Side-chain replacements in an antibody against ribosome hibernation promoting factor

The starting design was an antibody Fv set against the ribosome hibernation promoting factor of Pseudomonadota, on a patch where loops meet helices and strands. All structures and outcomes here are computed predictions, untested by experiment.

Target sequence: MKINITGHHLEITNGINDHIHNKIKKIKGHADYILEVKVILSVDNITHNAEANIHLPKTTLHAKCSSNDMYKSIDLLINKLDKQIIKHKEKMTDHHPLDNPKRADFSNEN

Starting design: VH: QVQLVQSGAEVKKPGASVKVSCKAFGYTFTYHAMHWVRQAPGQGLEWVGWIYIRNGKTNYAQKFQGRVTMTRDTSISTAYMELSRLRSDDTAVYYCARSDLLDKALDIWGQGTMVTVSS VL: DIQMTQSPSSVSASVGDRVTIACRASESIGKRLNWYQQRPGKAPQLLIYAASYLGSGVPSRFSGSGSGTDFTLTINSLQPEDFATYYCQQGYSYPFTFGGGTKLEIK

This is the structural model for those sequences.
């Protein structure tokens, strides 16, 4: 798996680099088929933007999160991508919705 | 190599203004912020403000609002701090210091510029 | 404004000792705490950023820890060149405030 971290008009610090790698490690534990993760960070005055693409064999997952703190923006981003990976993983293995009851309770009512 | 080189010492009378320069070498100037930090003789560090180099936006400590102006010239990789209506308690070494935009760590400091305000 | 309080204001120790310096923020700053060393007559230098990351070229005898409001700088096996004043600084919100400093004197 390839990890690319880019700063848009900014330099990436070792603290941020390590934070991203440690958080991606948790996603990697859920899905060993990930080919590449591209992370782009940017700052607009007080807004810290974290954006990423996760490249899978047949699709690409995307999210962008913002806050007043880059570590928080990265945490929000990784949580959002992790939820997308879980949904993608369930879709790949879900032939019989009744065999997966912990997901059906919330989606059936809405 | 990455470094910051400041203009030389200044002696000023009360009520005057001073403009200190800080020239950057060895890095992408527009990817960082420049902070100004002062230290009165025998005292601790005091944050004056910062300038976001790419867009020129500034943030000043309240104590200096209305008296300090921070600017930059990206064509010569130089930041400036101007302090007006000088008082004797503005006597200090004035440092420029670069920070990243993420951790706000002041990782490269200039050598300092002594500004002396005396009658 | 976030007030940064350092303790002790000064400390004397011998070469080889372990020294710990504390920094407290008046409100939570997560891990956005930086440490600087200033030797007499010199500009400050970055030691630690983001609470625990070593600055470039900083010896491994320096370490930092903490989050929220309480942070520490630890110097293991104190060396003669470590005689200096140490400052913490929060990088969380404007204005970026410094602690009052801790002067480390070598016995």
């Amino acid at each position: 798996m390839k990890i690319n971290i880019t700063g848009h008009h900014l330099e990436i610090t070792n603290g941020i680099n390590d934070h991203i790698h440690n958080k991606i490690k948790k996603i990697k534990g859920h899905a060993d088929y990930i080919l590449e993760v591209k992370v782009i960070l940017s700052v607009d005055n007080i807004t810290h933007n974290a954006e990423a693409n996760i490249h899978l064999p047949k699709t690409t997952l995307h999210a962008k999160c913002s806050s007043n703190d880059m570590y928080k923006s990265i945490d929000l981003l990784i949580n959002k991508l992790d939820k997308q990976i879980i949904k993608h993983k369930e879709k790949m293995t879900d032939h019989h919705p009744l065999d997966n009851p912990k997901r059906a309770d919330f989606s059936n009512e809405n | 190599q990455v470094q910051l080189v400041q203009s030389g010492a200044e002696v000023k009378k009360p009520g005057a203004s001073v403009k200190v320069s800080c020239k950057a070498f060895g890095y992408t100037f527009t990817y960082h912020a420049m902070h100004w930090v002062r230290q009165a003789p025998g005292q601790g560090l005091e944050w004056v403000g910062w300038i976001y180099i790419r867009n020129g936006k500034t943030n000043y400590a309240q104590k200096f609002q209305g008296r300090v102006t921070m600017t930059r010239d990206t064509s010569i990789s130089t930041a400036y701090m101007e302090l007006s209506r000088l008082r004797s308690d503005d006597t200090a070494v004035y440092y420029c210091a670069r920070s990243d935009l993420l951790d706000k760590a002041l990782d490269i400091w200039g050598q300092g510029t002594m500004v002396t305000v005396s009658s | 404004d976030i007030q940064m309080t350092q303790s002790p204001s000064s400390v004397s120790a011998s070469v080889g000792d372990r020294v710990t310096i504390a920094c407290r923020a008046s409100e939570s700053i997560g891990k956005r705490l930086n440490w600087y060393q200033q030797r007499p007559g010199k500009a400050p230098q970055l030691l630690i950023y983001a609470a625990s990351y070593l600055g470039s070229g900083v010896p491994s005898r320096f370490s930092g820890s903490g989050s929220g409001t309480d942070f520490t700088l630890t110097i293991n096996s104190l060396q003669p060149e470590d005689f200096a004043t140490y400052y913490c600084q929060q990088g969380y919100s404007y204005p970026f405030t410094f602690g009052g400093g801790t002067k480390l004197e070598i016995k």

Residues are numbered sequentially along each chain, not by an antibody scheme. In the third heavy-chain loop, L101 lay against target L10 and V43, and L102 against target L10, I12, I16 and M70. Heavy-chain D103 hydrogen-bonded to target T13 and Y71, and heavy-chain Y52 to the backbone of target V43. Light-chain R32 formed a salt bridge with target D69. Each step began from the current lead, initially this design, and was compared with it.

Step 1 made heavy-chain Y31D, and the predicted grip on the target neither tightened nor loosened. Aspartate touched target H9 and L10 as tyrosine had, suggesting that the ring was dispensable, although heavy-chain Y52 lost its backbone bond. The starting design remained the lead.

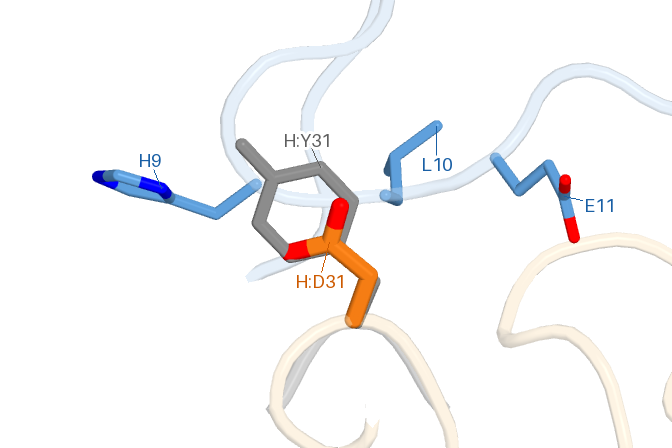
Heavy-chain Y31D, with the old side chain gray, the new one orange, and target H9, L10 and E11 blue. Throughout, dashed lines are the polar contacts of just the one model drawn; the text goes by what most predictions agree on, which may be fewer bonds.

Step 2, heavy-chain H32Y+Y52N+R98H+D100E, was a large predicted setback. Heavy-chain Y32 gained a hydrogen bond to target E11, but the short N52 lost the bond to target V43 and hardly reached target N45. Heavy-chain E100 still touched target T13, and position 98 had no steady contact either way. No single replacement could be blamed.

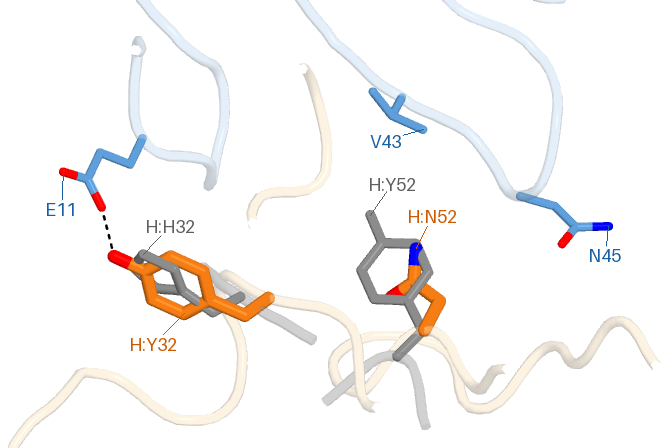
Heavy-chain Y52N+H32Y with target E11, V43 and N45.

Step 3 combined heavy-chain Y31D+W50Y+K57N+D103E, and predicted affinity went up. Heavy-chain E103 kept the bonds to target T13 and Y71 and added one to the backbone of target I16, plausibly through its extra methylene. Heavy-chain Y50 gained a hydrogen bond to target N45, which heavy-chain N57 only brushed. All four replacements were carried forward in the new lead.

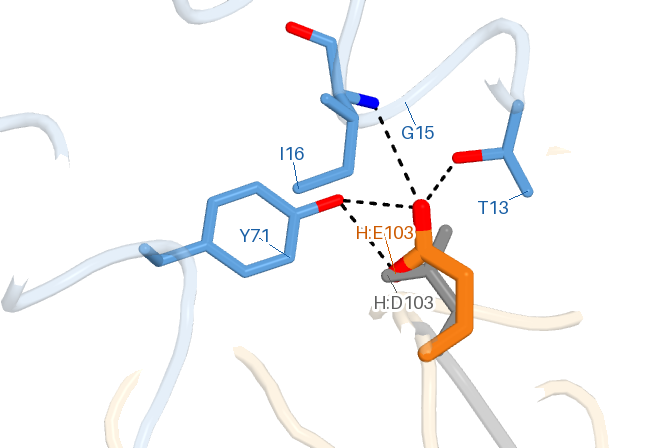
Heavy-chain D103E with target T13, G15, I16 and Y71.

In step 4, heavy-chain L102Y appeared to leave the modelled antibody worse at binding. Tyrosine added backbone bonds to target E11 and T13 but left target I12, while heavy-chain Y50 and Y52 lost their hydrogen bonds. The larger ring probably fitted this hydrophobic patch less well.

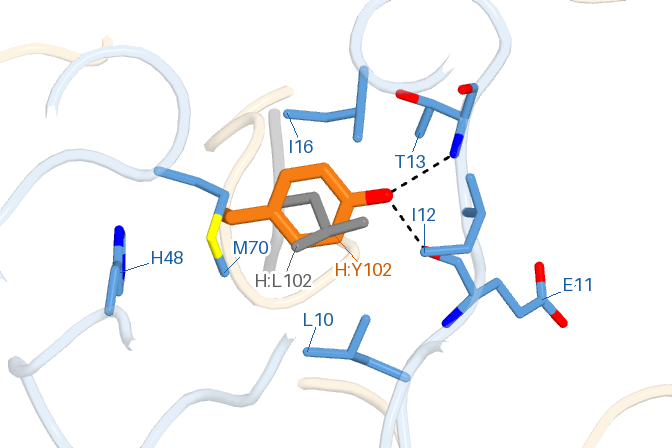
Heavy-chain L102Y with target L10, E11, I12, T13, I16 and M70.

With light-chain Y49N, in step 5, predicted recognition was far poorer than in the current lead. This framework tyrosine had only grazed target T13, N14 and G15, and asparagine made no steady contact. Heavy-chain contacts with target L10, D44 and N45 also disappeared, so the ring may have helped position the interface.

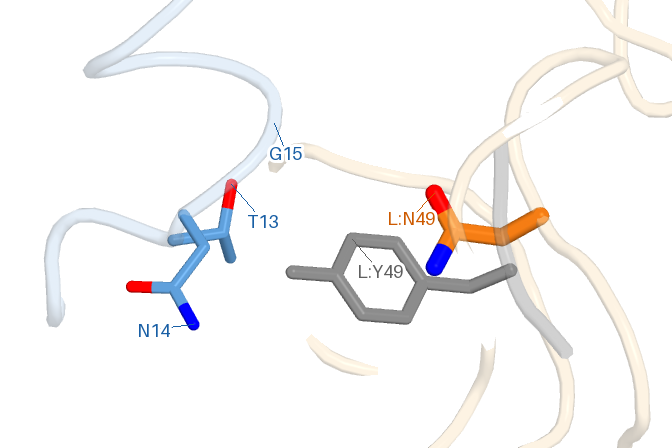
Light-chain Y49N with target T13, N14 and G15.

Step 6 made heavy-chain E103F, and the predicted grip loosened sharply. The variant could not be placed reliably on the target. Phenylalanine's side chain cannot reproduce glutamate's hydrogen bonds to target T13, I16 and Y71, a likely reason for the loss.

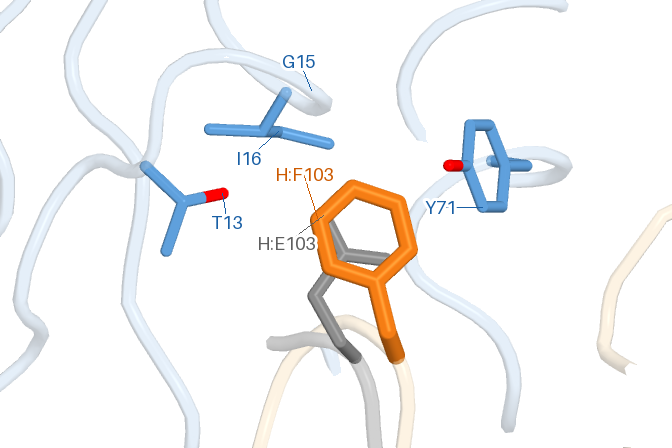
Heavy-chain E103F with target T13, G15, I16 and Y71.

Step 7, heavy-chain K104Y, was a predicted setback. In the current lead, lysine bonded to the backbone of target N68, whereas tyrosine merely brushed target H48. Heavy-chain H32 gained a bond to target E11, but heavy-chain Y50 and Y52 lost theirs to target N45 and V43.

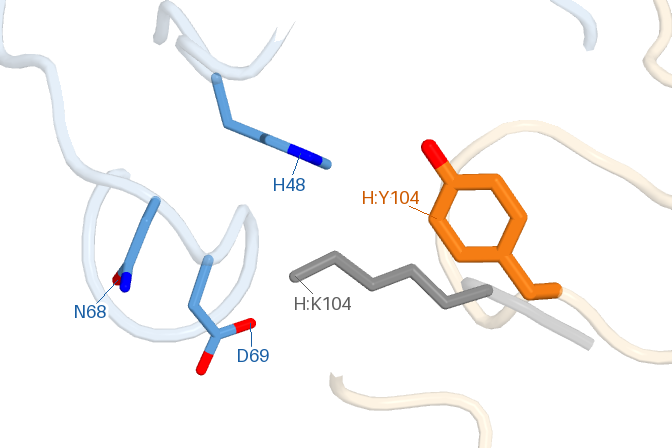
Heavy-chain K104Y with target H48, N68 and D69.

Step 8 paired heavy-chain L102P+E103G, and computed affinity fell steeply. No dependable binding arrangement emerged. The pair removed both a hydrophobic contact and a hydrogen-bonding carboxylate, and rigid proline beside flexible glycine may also have reshaped the loop.

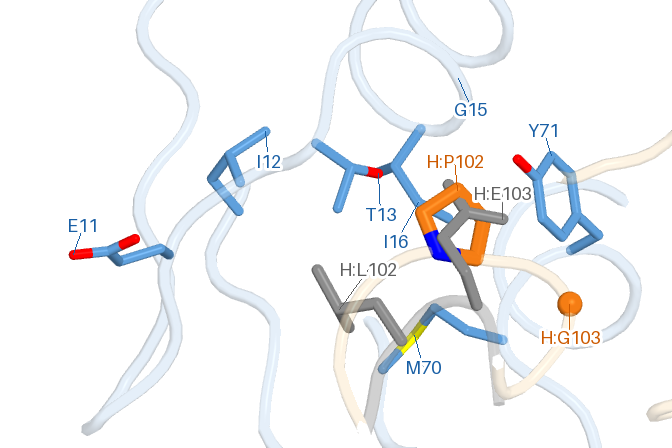
Heavy-chain L102P+E103G laid onto the earlier design's pose, with target I12, T13, I16, M70 and Y71.

In step 9, heavy-chain L101S + light-chain Y53R appeared to leave the modelled antibody much worse at binding. Serine kept target V43 but lost target L10. Arginine exchanged a hydrogen bond to target D18 for a salt bridge and lost target N14. Heavy-chain E103 also lost its backbone bond, so the new charge pair apparently could not offset the losses.

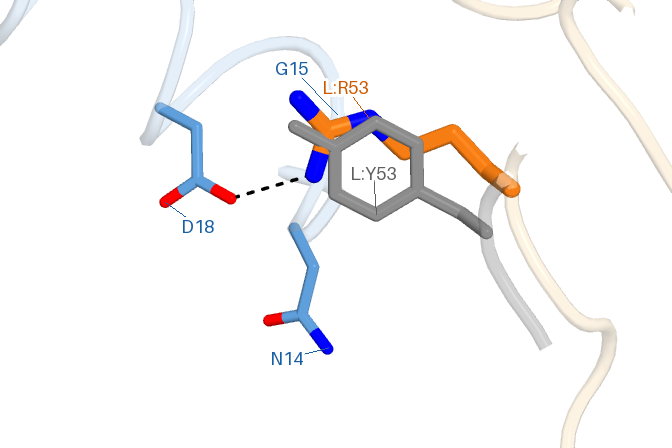
Light-chain Y53R with target N14, G15 and D18.

With heavy-chain Y52Q + light-chain R32D, in step 10, predicted recognition was far poorer than in the current lead. The variant's placement was uncertain. Aspartate may have repelled target D69, the arginine's former partner, while glutamine removed the ring that had rested on target D44 and N45.

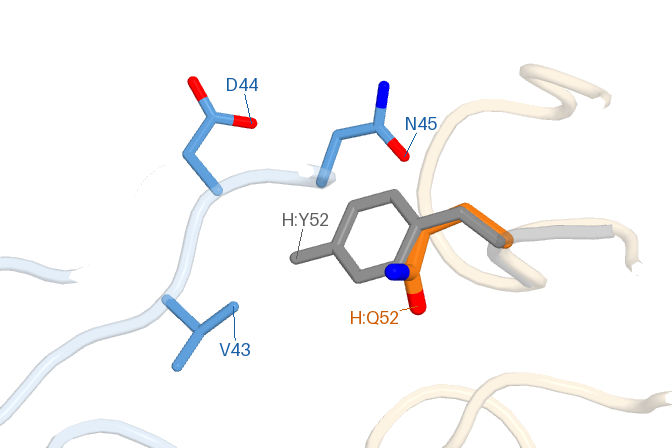
Heavy-chain Y52Q laid onto the earlier design's pose, with target V43, D44 and N45.

Step 11 made heavy-chain L102W + light-chain R32K, and the predicted grip loosened. Tryptophan reached target L41 and V43 but gave up target I12 and M70. Lysine preserved the salt bridge to target D69 but not the contact with target Y71, for which arginine's flat guanidinium may be better suited.

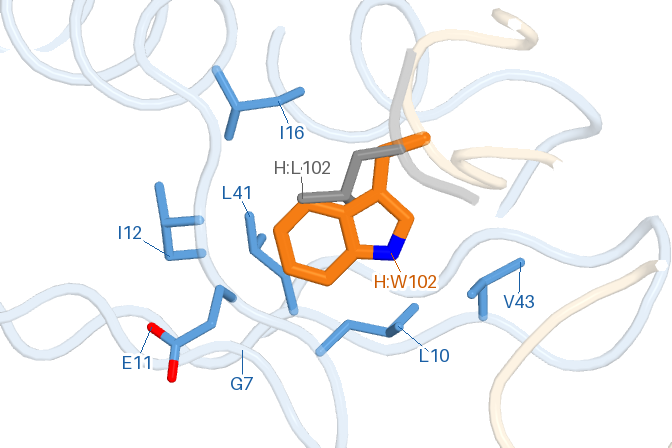
Heavy-chain L102W with target L10, I12, I16, L41 and V43.

Step 12, heavy-chain K104E, was a large predicted setback. No trustworthy placement was found. Glutamate cannot donate lysine's hydrogen bond to the backbone of target N68, and its charge was probably unwelcome near target D69.

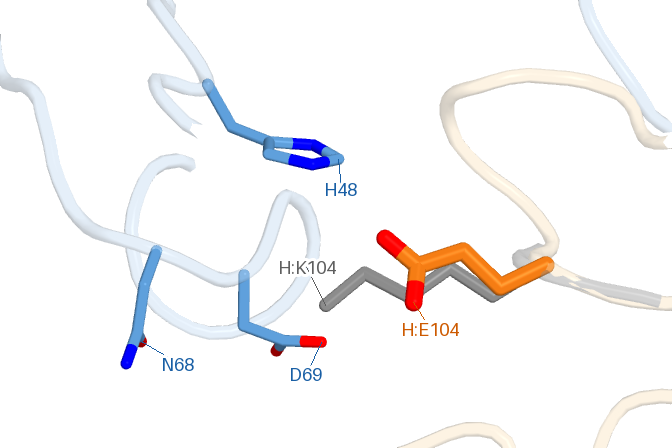
Heavy-chain K104E laid onto the earlier design's pose, with target H48, N68 and D69.

Step 13 introduced light-chain G30D, and predicted affinity went up. Neither residue, in the first light-chain loop, touched the target steadily, so the contacts did not explain the gain. This variant became the current lead.

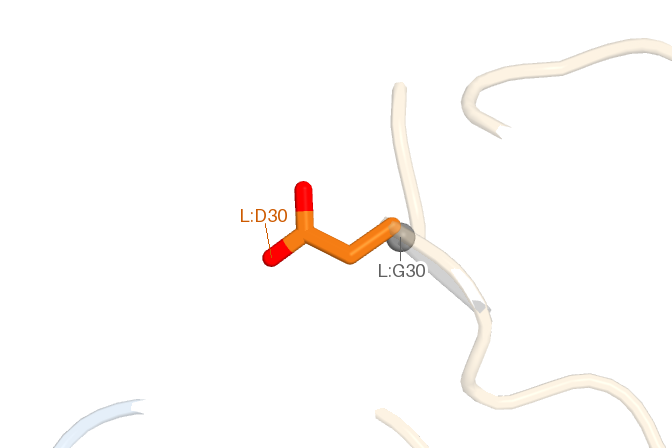
Light-chain G30D, with no target residue close enough to draw.

In step 14, heavy-chain N57Q+S99G appeared to leave the modelled antibody better at binding. Where asparagine had hardly reached target N45, the longer glutamine rested against it and formed a hydrogen bond. Heavy-chain position 99 had no steady contact before or after, but could have contributed through loop shape. Both replacements joined the lead.

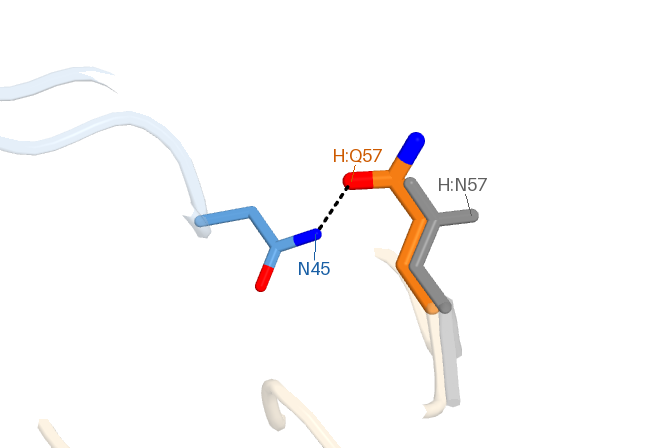
Heavy-chain N57Q with target N45.

With heavy-chain Y50Q+Y52D+L101V + light-chain R32K, in step 15, predicted recognition was poorer than in the current lead. The second heavy-chain loop lost its hydrogen bonds to target V43 and N45. The shorter valine no longer reached target L10, and lysine again held target D69 without touching target Y71.

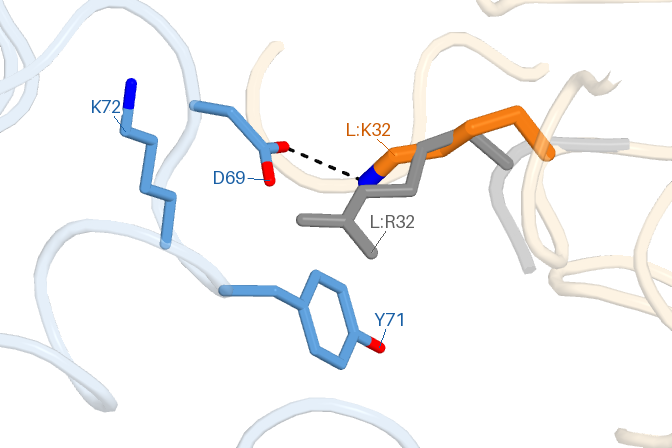
Light-chain R32K with target D69, Y71 and K72.

Step 16 made heavy-chain Q57K+E103D, and the predicted grip loosened greatly. Both positions had returned to their starting residues. Lysine touched target N45 without a hydrogen bond, and aspartate held target T13 and Y71 but missed the target I16 backbone. Heavy-chain K104 also lost a salt bridge that it had by then formed with target D69.

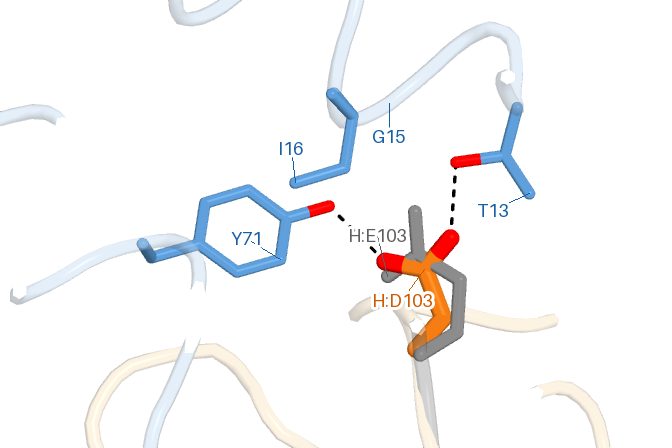
Heavy-chain E103D with target T13, G15, I16 and Y71.

Step 17 combined heavy-chain D31L+R54T+D100L+L102F, and computed affinity dropped sharply. The complex was too uncertain for new contacts to be assigned. Both residues touching target H9 had changed, and a ring had replaced the leucine against target I12 and M70, but these effects could not be separated.

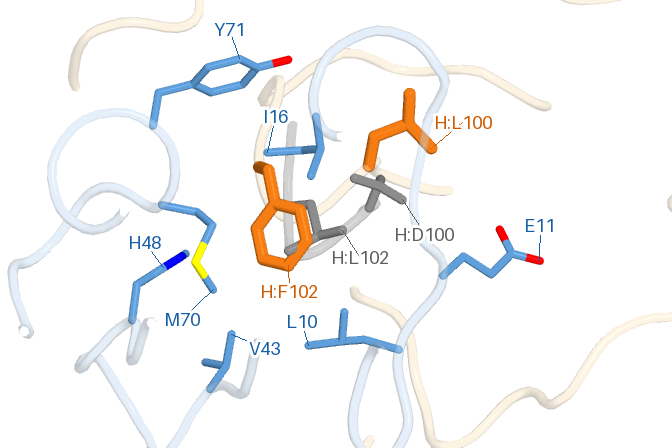
Heavy-chain L102F+D100L with target L10, E11, I16, V43, M70 and Y71.

In step 18, heavy-chain D31R+Y52R appeared to leave the modelled antibody worse at binding. Heavy-chain R31 gained a backbone bond to target L10. Heavy-chain R52 kept the bond to target V43 but lost tyrosine's packing on target D44 and N45. The heavy-chain Y50 hydrogen bond and K104 salt bridge also disappeared.

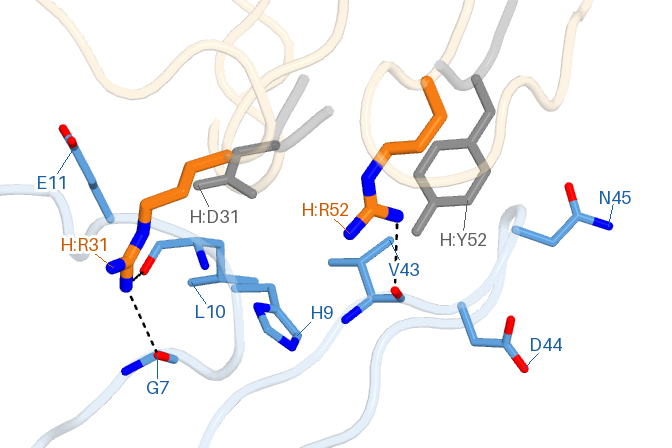
Heavy-chain Y52R+D31R with target H9, L10, V43, D44 and N45.

The best design was therefore the lead from step 14, predicted to bind far better than the start, with a confidently modelled interface. It carried heavy-chain Y31D+W50Y+K57Q+S99G+D103E and light-chain G30D.

Final design: VH: QVQLVQSGAEVKKPGASVKVSCKAFGYTFTDHAMHWVRQAPGQGLEWVGYIYIRNGQTNYAQKFQGRVTMTRDTSISTAYMELSRLRSDDTAVYYCARGDLLEKALDIWGQGTMVTVSS VL: DIQMTQSPSSVSASVGDRVTIACRASESIDKRLNWYQQRPGKAPQLLIYAASYLGSGVPSRFSGSGSGTDFTLTINSLQPEDFATYYCQQGYSYPFTFGGGTKLEIK

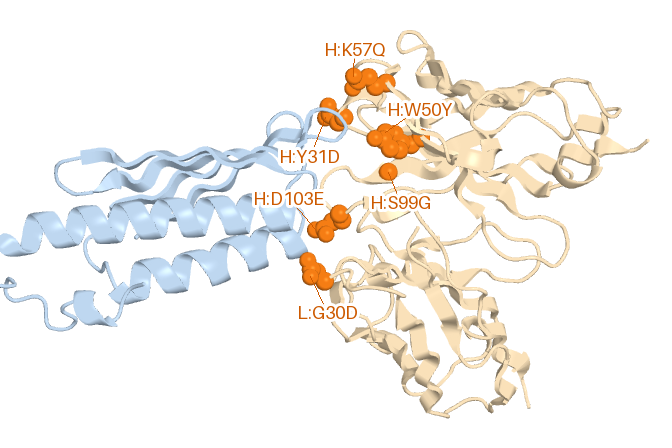
The final complex, with the target pale blue, the binder pale orange, and side chains that differ from the start as orange spheres.

The predictions favored an aliphatic center, with heavy-chain L101 and L102 covering target L10, I12, I16, V43 and M70. Around it they favored polar side chains with enough reach: heavy-chain E103 for target T13, Y71 and the I16 backbone, and heavy-chain Q57 and Y50 for target N45. Positive heavy-chain K104 and light-chain R32 suited the region around target D69. Tyrosines completed the interface, with heavy-chain Y52 along target V43 to N45, and light-chain Y49 and Y53 along target T13 to D18. Light-chain D30 was favored for reasons the contacts did not reveal.

The predictions disfavored aromatic rings at heavy-chain positions 102 to 104, an acid at heavy-chain 104, and exchanging light-chain Y49 for asparagine. Variants that replaced heavy-chain Y52, heavy-chain L101 or light-chain R32 also fared worse, although those changes were tried only in combinations. A new hydrogen bond or salt bridge was generally not enough when established contacts were lost with it.